Student: I have two sequences in front of me. The target is a LIM zinc-binding domain-containing protein from Rhabditida, perhaps only one domain of it: MPEMRLPSTSVYEEFINARNEIALDIGYVAANIPKRMECHKCSGILERDEMAVIAPKLGESTGWHPACFTCTTCEQLLVDLTYCVKDDQIYCERHYAELHKPRCAACDEVR
The starting binder is an antibody Fv, VH followed by VL: VH: EVQLQQSGAELVKPGASVKLSCKASGYTFNNYVIYWVKQRPGQGPEWIGEIRVETDYVKFNEKFKSKATLTVDKSSSTAYIQLSSLTSEDSAVYYCSSRPLEGEDPNAVDYWGQGTTLTVSS VL: DVVMTQTPKFLLVSAGDRVTITCKASQSIRDDLAWYQQKPGQSPKLLIYYASTRHTGVPDRFTGSGYGTDFTFTISAVQAEDLAVYFCQQRYFGPFTFGGGTKLEIK

Co-folded model of the target and the binder:
Amino acid sequence: MPEMRLPSTSVYEEFINARNEIALDIGYVAANIPKRMECHKCSGILERDEMAVIAPKLGESTGWHPACFTCTTCEQLLVDLTYCVKDDQIYCERHYAELHKPRCAACDEVR
Amino acid sequence: EVQLQQSGAELVKPGASVKLSCKASGYTFNNYVIYWVKQRPGQGPEWIGEIRVETDYVKFNEKFKSKATLTVDKSSSTAYIQLSSLTSEDSAVYYCSSRPLEGEDPNAVDYWGQGTTLTVSS
Amino acid sequence: DVVMTQTPKFLLVSAGDRVTITCKASQSIRDDLAWYQQKPGQSPKLLIYYASTRHTGVPDRFTGSGYGTDFTFTISAVQAEDLAVYFCQQRYFGPFTFGGGTKLEIK
């Protein structure tokens, strides 16, 4: 059970509940997936018995090669497995927050 | 049986855009991914990208991200690739292919269109 | 991107000869490699997937082997109808890259 949960169940549940209101969640490494699937990022094969990262908010049948568990916007690896979900895709906290801020053409930053 | 029928050959001028089609039959279109391959004579084929029909979600080979636009029209079971700012390097045969999301092993299927020849000439 | 290096680029052989074509991946792709045949003017035809599994209807003379980075495709006794370009494709990491192809001609 540790590989599917943080060390403290009570702290983990509080963390998950607080983050579910803002769509934050924590993925886990499945050591042996039960059947072949496509990596959600690259469409490449995840073999049966292979290690995969699973994102519970997207369901147990959606997985990634470990190197593919990256933010959809910046493509940085989500090394601590912390992710946000929008429209069936994963994001780091920063780029998820940016999805909730409408862009105003008149409000663009001058660079 | 799954069949993919591609549009006819195109002759276009540099700088133009072109839209190629791939009409699918023999399966439930929404349950498939449609992907595109570019093949120039004497070179290996290149995977351009794919579109998941149900969601319109597109994945690209980075090389083609600014060149190609992938779309689908579910009502006509037709996938499209639009190629922009054409140059002679875009002259090739373009194939569509498909793989299932459920049921069949996608690695064991062999669903290809007949190819569309695109010629970009001054 | 995974680079697929395919050799040789060209083979001229006699009917009945044994043909060997290789693909080398720049990183491990396990056995997620396909071999295709493309006859002149035709779309690709899948011959082998998962490195060694023949697609339905493919004759026994076509075989494949390999795991990891080094893969081999063999035609045990070439027939005149085997005139084609052959290429591999990896399917483990997107984008799904192809080998450069091997043109097979028969004397």
Where do they meet?

Tutor: On a mixed patch of the target. Strands supply R36, E38, C39, S43, G44, I45 and Q89, and loops supply H40, K41, C42, E47, D49, E50, H65, T72, E75 and D88. So there are many acids, a few basic groups and a greasy spot at I45. Binder residues carry the prefix H: or L:, target residues have none, and numbers simply run along each chain. In the starting model, H:R99 pairs with E38 and H:D105 with R36, while L:D31 and L:D32 sit near E47, acid facing acid. All of these structures are models, and whether an edit helps or hurts binding is a calculated forecast that no experiment has checked.

Student: Take the light chain's third loop first. What about L:Y92->K/L:G94->H/L:F96->L?

Tutor: In the template, L:Y92 hydrogen-bonds to E50, packs against E50 and H65, and reaches H65 through its backbone too. L:G94 only grazes C42 and G44, and L:F96 lies on S43 and G44. Predicted binding is greatly reduced, and the template stays. The mutant has no reliably modelled placement, so its new contacts can't be read. Losing the ring at L:96 may contribute, but three edits came together and none can be singled out.

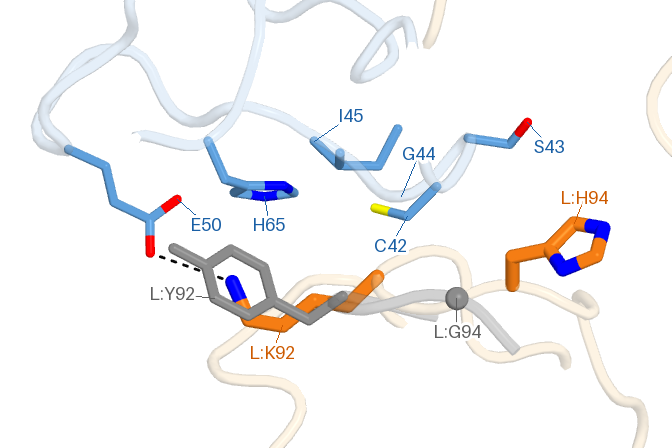
L:Y92->K and L:G94->H in close-up, old side chains gray and new ones orange, with target residues C42, S43, G44, I45, E50 and H65 in blue. Here and below, any dashes link polar atoms that lie close in one sampled model; some don't hold up in repeat predictions, and the text doesn't count them.

Student: Next, one edit on each chain: H:E50->N/L:F93->N.

Tutor: H:E50 hydrogen-bonds to S43, and L:F93 packs against H65. The mutant shows a large predicted loss, so neither edit is kept. Again the model is too uncertain to show what the asparagines touch. One plausible reason is that asparagine has no aromatic ring to set against H65, though the pair can't be separated.

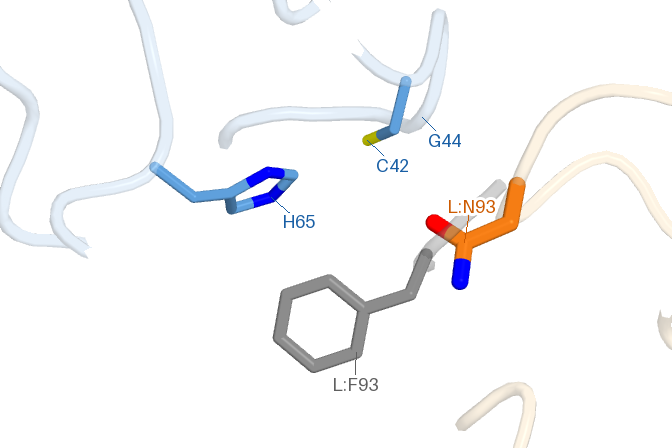
L:F93->N in close-up, with target residues C42, G44 and H65.

Student: And H:R99->H/L:Y92->V?

Tutor: H:R99 forms a salt bridge with E38. L:Y92 has the E50 and H65 contacts I described. Here too, predicted binding falls a long way and the template is unchanged. No trustworthy pose emerges. Valine's side chain can't hydrogen-bond to E50, which probably hurts, but the H:99 edit may matter as much.

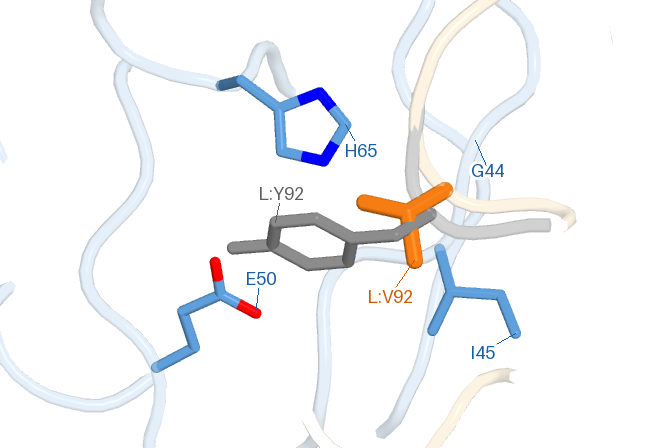
L:Y92->V laid onto the earlier design's pose, with target residues G44, I45, E50 and H65.

Student: Now the first light-chain loop: L:R30->M/L:D31->R.

Tutor: L:R30 makes only slight contact with E47 and E50, while L:D31 holds its negative charge close to E47. Predicted binding is greatly improved, and this mutant becomes the template. L:M30 now packs on E47 and E50, and L:R31 forms salt bridges with E47 and D49, though it also sits near the like-charged R36. Nearby, L:Y50 gains packing on I45 but gives up its hydrogen bond to R36, and H:D105 loses its salt bridge there. The likely reason is charge: a base replaces an acid beside target acids. How much L:M30 adds is unknown.

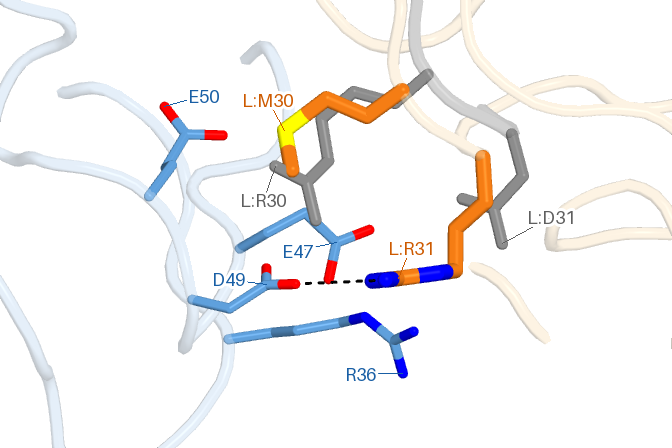
L:R30->M and L:D31->R in close-up, with target residues R36, E47, D49 and E50.

Student: With those two edits in place, try H:R99->N/L:Y92->V/L:G94->M.

Tutor: In this template H:R99 bonds to S43 as well as pairing with E38. L:Y92 adds a backbone-to-backbone hydrogen bond with I45 to its earlier contacts, and L:G94 still only brushes C42 and G44. The result is a large predicted loss, and the template stands. The pose is too unsure to interpret. Neutral asparagine can't form the salt bridge with E38, which may be part of it, but the three edits are tangled together.

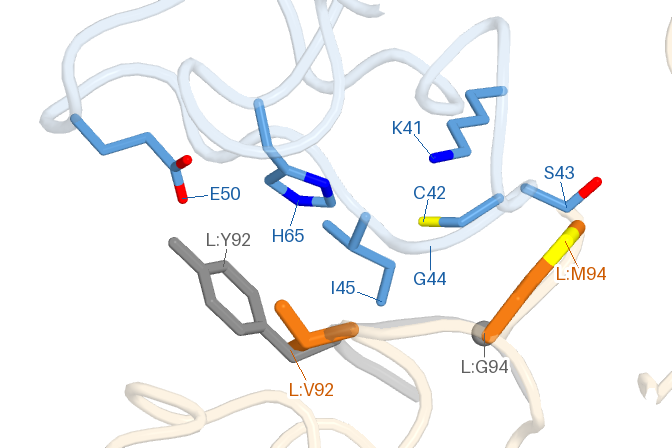
L:Y92->V and L:G94->M laid onto the earlier design's pose, with target residues K41, C42, S43, G44, I45, E50 and H65.

Student: Then three aromatic positions: H:Y57->F/L:Y50->T/L:Y92->F.

Tutor: H:Y57 hydrogen-bonds to Q89 and packs on it. L:Y50 packs on R36 and I45. L:Y92 keeps the contacts just listed. Predicted binding is much reduced, so none of the three is carried forward. The modelled complex is not dependable enough to show replacement contacts. Phenylalanine keeps the ring but drops the hydroxyl, so lost hydrogen bonding at H:57 and L:92 is a fair guess, with the share of each edit unknown.

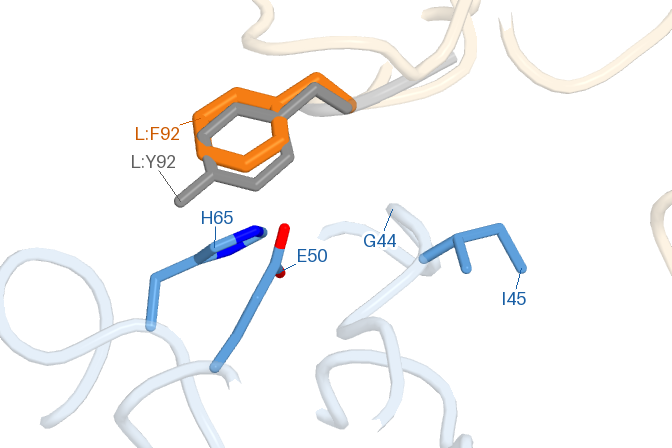
L:Y92->F in close-up, with target residues G44, I45, E50 and H65.

Student: What does H:Y57->R/L:R91->I do?

Tutor: H:Y57 is on Q89, as before, and L:R91 shares a backbone-to-backbone hydrogen bond with I45. The forecast is a heavy loss, and the template remains. This time there are contacts to read. H:R57 forms a salt bridge with D88, and L:I91 keeps the backbone bond and packs on I45. But the binder shifts: H:K59 loses K41 and S43, and H:R99 ends up near R36, base against base. It seems that the new local contacts don't make up for the disturbed ones.

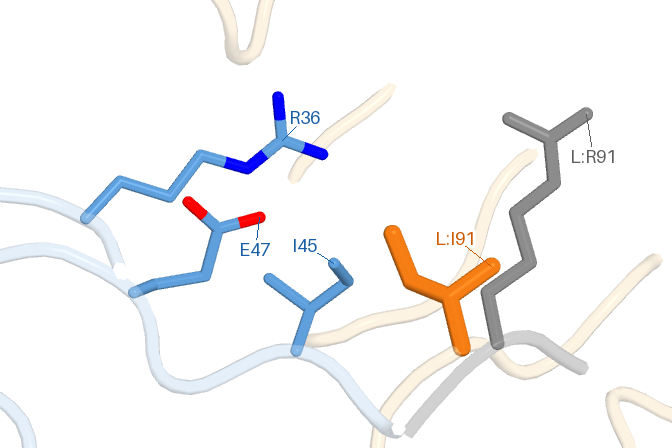
L:R91->I in close-up, with target residues R36, I45 and E47.

Student: Consider a single edit that keeps the charge, H:K59->R.

Tutor: H:K59's side chain bonds to the backbone of H40 and to S43, and it packs on K41. Predicted binding drops sharply, so lysine stays. H:R59 still bonds to H40's backbone and S43, and adds K41's backbone. Elsewhere, H:R99 loses its bond to S43, and L:M30 loses its packing on E47 and E50. Arginine's larger head group may unsettle the neighbors, but the contacts don't fully explain so big a drop.

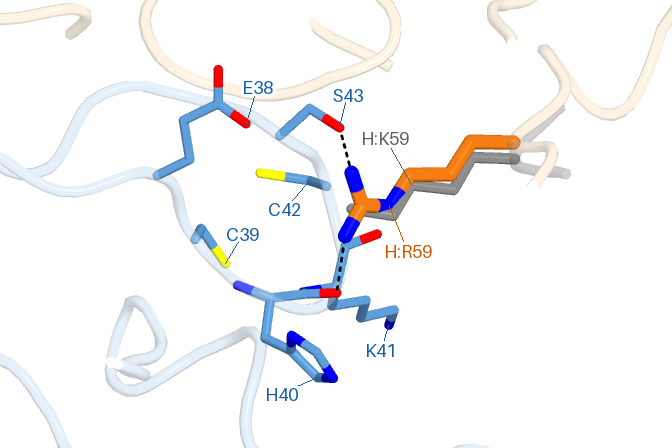
H:K59->R in close-up, with target residues E38, C39, H40, K41, C42 and S43.

Student: Another single edit: L:F96->P.

Tutor: L:F96 lies against S43 and G44. The prediction is a large loss, and the template keeps its phenylalanine. The model finds no placement worth trusting. Proline has no aromatic ring to cover S43 and G44, which probably matters, and here no other edit shares the blame.

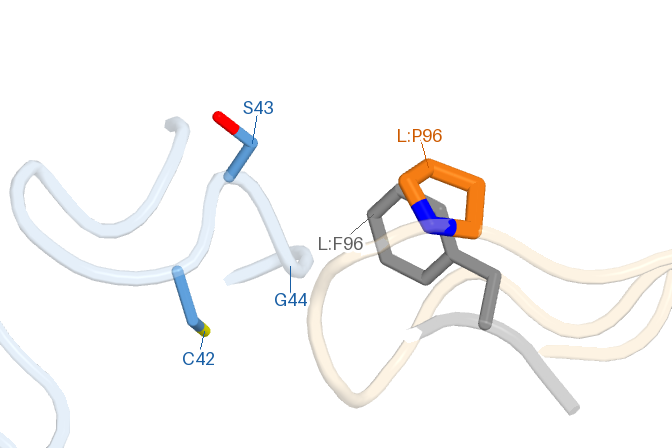
L:F96->P in close-up, with target residues C42, S43 and G44.

Student: Next, H:V58->A/L:R31->K/L:D32->G.

Tutor: H:V58 has no lasting contact with the target. L:R31 pairs with E47 and D49 but sits near R36. L:D32 packs on I45 and E47, with its negative charge close to E47. Predicted binding is improved, and all three edits join the template. H:A58 still touches nothing steadily, L:K31 packs on E47, and L:G32 just grazes I45. H:K59 also bonds to K41's backbone, H:K65 pairs with E75, and L:Y50 regains its bond to R36. Removing an acid beside E47 is a likely help, though the edits aren't tested apart.

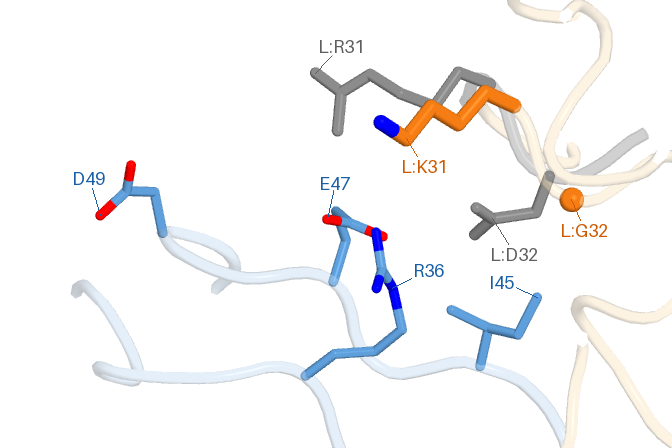
L:R31->K and L:D32->G in close-up, with target residues R36, I45, E47 and D49.

Student: On that new template, H:Y57->K/L:F96->S.

Tutor: H:Y57 bonds to and packs on Q89, and L:F96 covers S43 and G44. The mutant is predicted to bind far less well, and it is dropped. Neither new side chain holds a steady contact. The binder moves, so H:R52 and H:K59 both pair with E38, but H:K59 loses its bonds to the backbone of H40 and K41, and H:E50 loses S43. Small, polar serine can't replace the phenylalanine ring, a probable factor alongside the H:57 change.

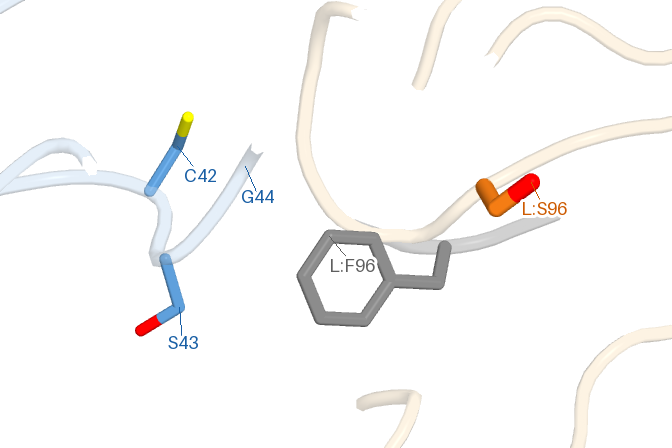
L:F96->S in close-up, with target residues C42, S43 and G44.

Student: How about L:Y50->F/L:F96->P?

Tutor: L:Y50 hydrogen-bonds to R36 and packs on R36 and I45, while L:F96 is on S43 and G44. A large loss is predicted, and the template holds. L:F50 packs on E47 instead, and L:P96 touches nothing steadily. The pose shifts: L:G94 gains a backbone-to-backbone bond with C42, but H:E50 loses S43, H:Y57 its packing on Q89, and H:K59 the backbone of H40. Since L:F96->P is predicted to be very harmful alone, it may account for much of this. The effect of L:Y50->F stays open.

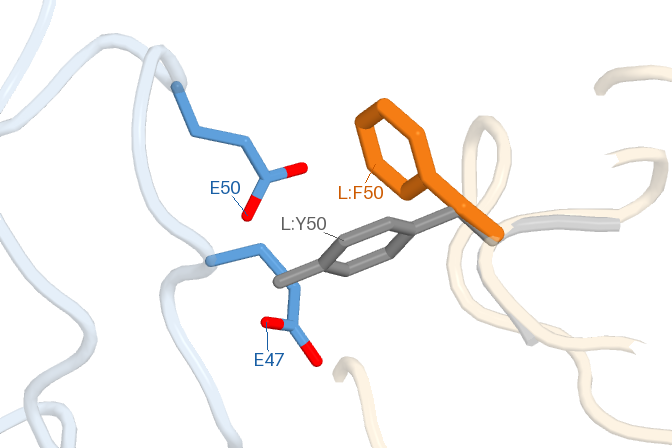
L:Y50->F with the old binder laid onto the new pose, and target residues E47 and E50.

Student: Leucine at L:96 has only come with other edits so far. What about L:F96->L alone?

Tutor: The old residue is the same phenylalanine on S43 and G44. Predicted binding is strongly reduced, and phenylalanine stays. L:L96 makes only light contact with C42, S43 and G44. H:Y57 and H:K59 pick up bonds to the backbone of H40 and C39, yet L:K31's packing on E47 and L:Y50's bond to R36 disappear. Leucine is greasy but not aromatic, so greasiness alone seems not to be enough here.

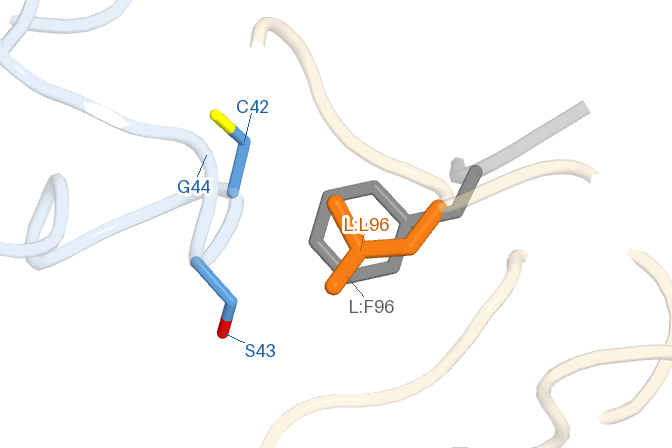
L:F96->L in close-up, with target residues C42, S43 and G44.

Student: Back to L:92, by itself: L:Y92->R.

Tutor: L:Y92 packs on I45, E50 and H65, bonds to E50, and has backbone bonds to I45 and H65. The mutant shows a predicted gain, and arginine enters the template. L:R92 keeps both backbone bonds and forms a salt bridge with E50 in place of the tyrosine's packing. Opposite charges probably explain the gain, and with a single edit the credit is clear.

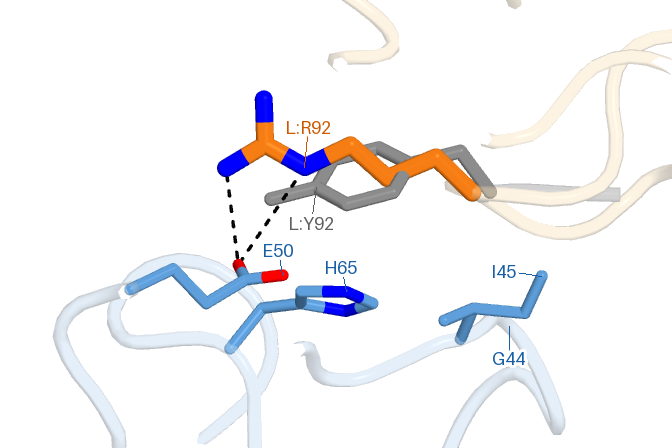
L:Y92->R in close-up, with target residues G44, I45, E50 and H65.

Student: Now H:K59->E/H:P106->Y/L:F96->R.

Tutor: H:K59 bonds to H40's backbone and to S43, and packs on K41. H:P106 scarcely meets E38, and L:F96 covers S43 and G44. Predicted binding is much lower, and the template is kept. H:Y106 does gain packing on R36 and M37 and a backbone bond to R36, and L:R96 bonds to S43's backbone. But H:E59 has only faint contact with K41 and S43, and the shifted binder loses H:Y57 on Q89, H:K65 with E75 and H:N107 on I45. Losing lysine's anchoring bonds is one likely cause among three edits.

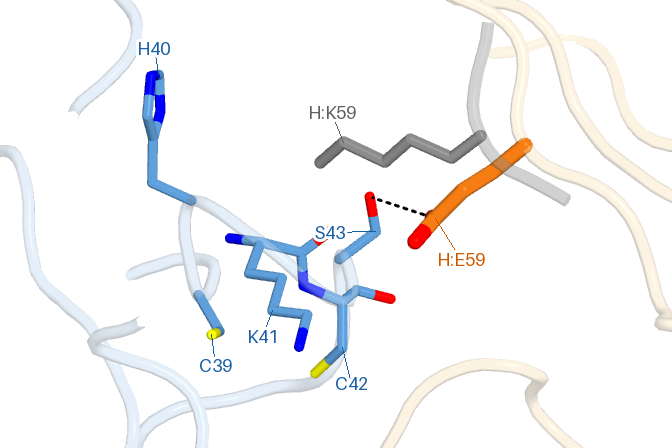
H:K59->E in close-up, with target residues C39, H40, K41, C42 and S43.

Student: And H:R99->D/L:G94->R?

Tutor: H:R99 pairs with E38, and L:G94 lightly meets C42 and G44. Predicted binding is greatly reduced, so the template is unchanged. The model gives no firm placement. An acid at H:99 would face E38 with like charge, a reasonable suspect, but the arginine at L:94 may also be to blame.

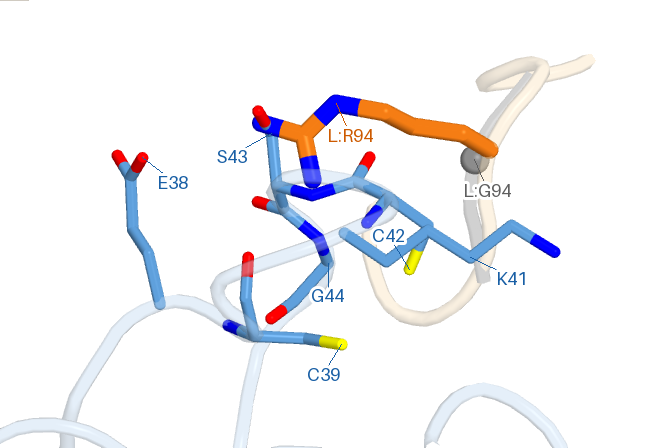
L:G94->R laid onto the earlier design's pose, with target residues E38, C39, K41, C42, S43 and G44.

Student: So which design is best overall?

Tutor: The mutant that brought in L:R92. Relative to the start it carries H:V58->A, L:R30->M, L:D31->K, L:D32->G and L:Y92->R, and its predicted gain over the start is large. Its sequence is: VH: EVQLQQSGAELVKPGASVKLSCKASGYTFNNYVIYWVKQRPGQGPEWIGEIRVETDYAKFNEKFKSKATLTVDKSSSTAYIQLSSLTSEDSAVYYCSSRPLEGEDPNAVDYWGQGTTLTVSS VL: DVVMTQTPKFLLVSAGDRVTITCKASQSIMKGLAWYQQKPGQSPKLLIYYASTRHTGVPDRFTGSGYGTDFTFTISAVQAEDLAVYFCQQRRFGPFTFGGGTKLEIK

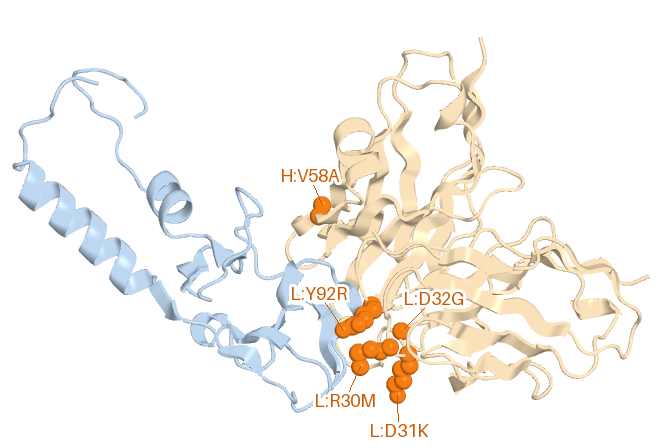
The whole final complex, target pale blue and binder pale orange, with the side chains that differ from the start as orange spheres.

Student: What does this target want from a binder?

Tutor: The predictions favor matching its acids with bases and keeping a few exact anchors. Near E47, D49 and E50, avoid acids at L:31 and L:32. A base at L:31 appears in both gains there, always with other edits, and arginine at L:92 is favored on its own evidence. At L:96, keep phenylalanine: leucine and proline each fail alone in the predictions, and serine and arginine fail in company. At H:59, keep lysine, since even arginine is predicted to cost a lot.

Other lessons are less certain, because the edits came in groups. Keep arginine at H:99 to face E38, tyrosine at H:57 for Q89 and at L:50 for R36 and I45, and glycine at L:94, where every larger residue tried came with a loss. H:E50 and L:F93 are also safer left alone. Finally, a new salt bridge or hydrogen bond is no guarantee: several mutants gain one while the binder shifts and older anchors break.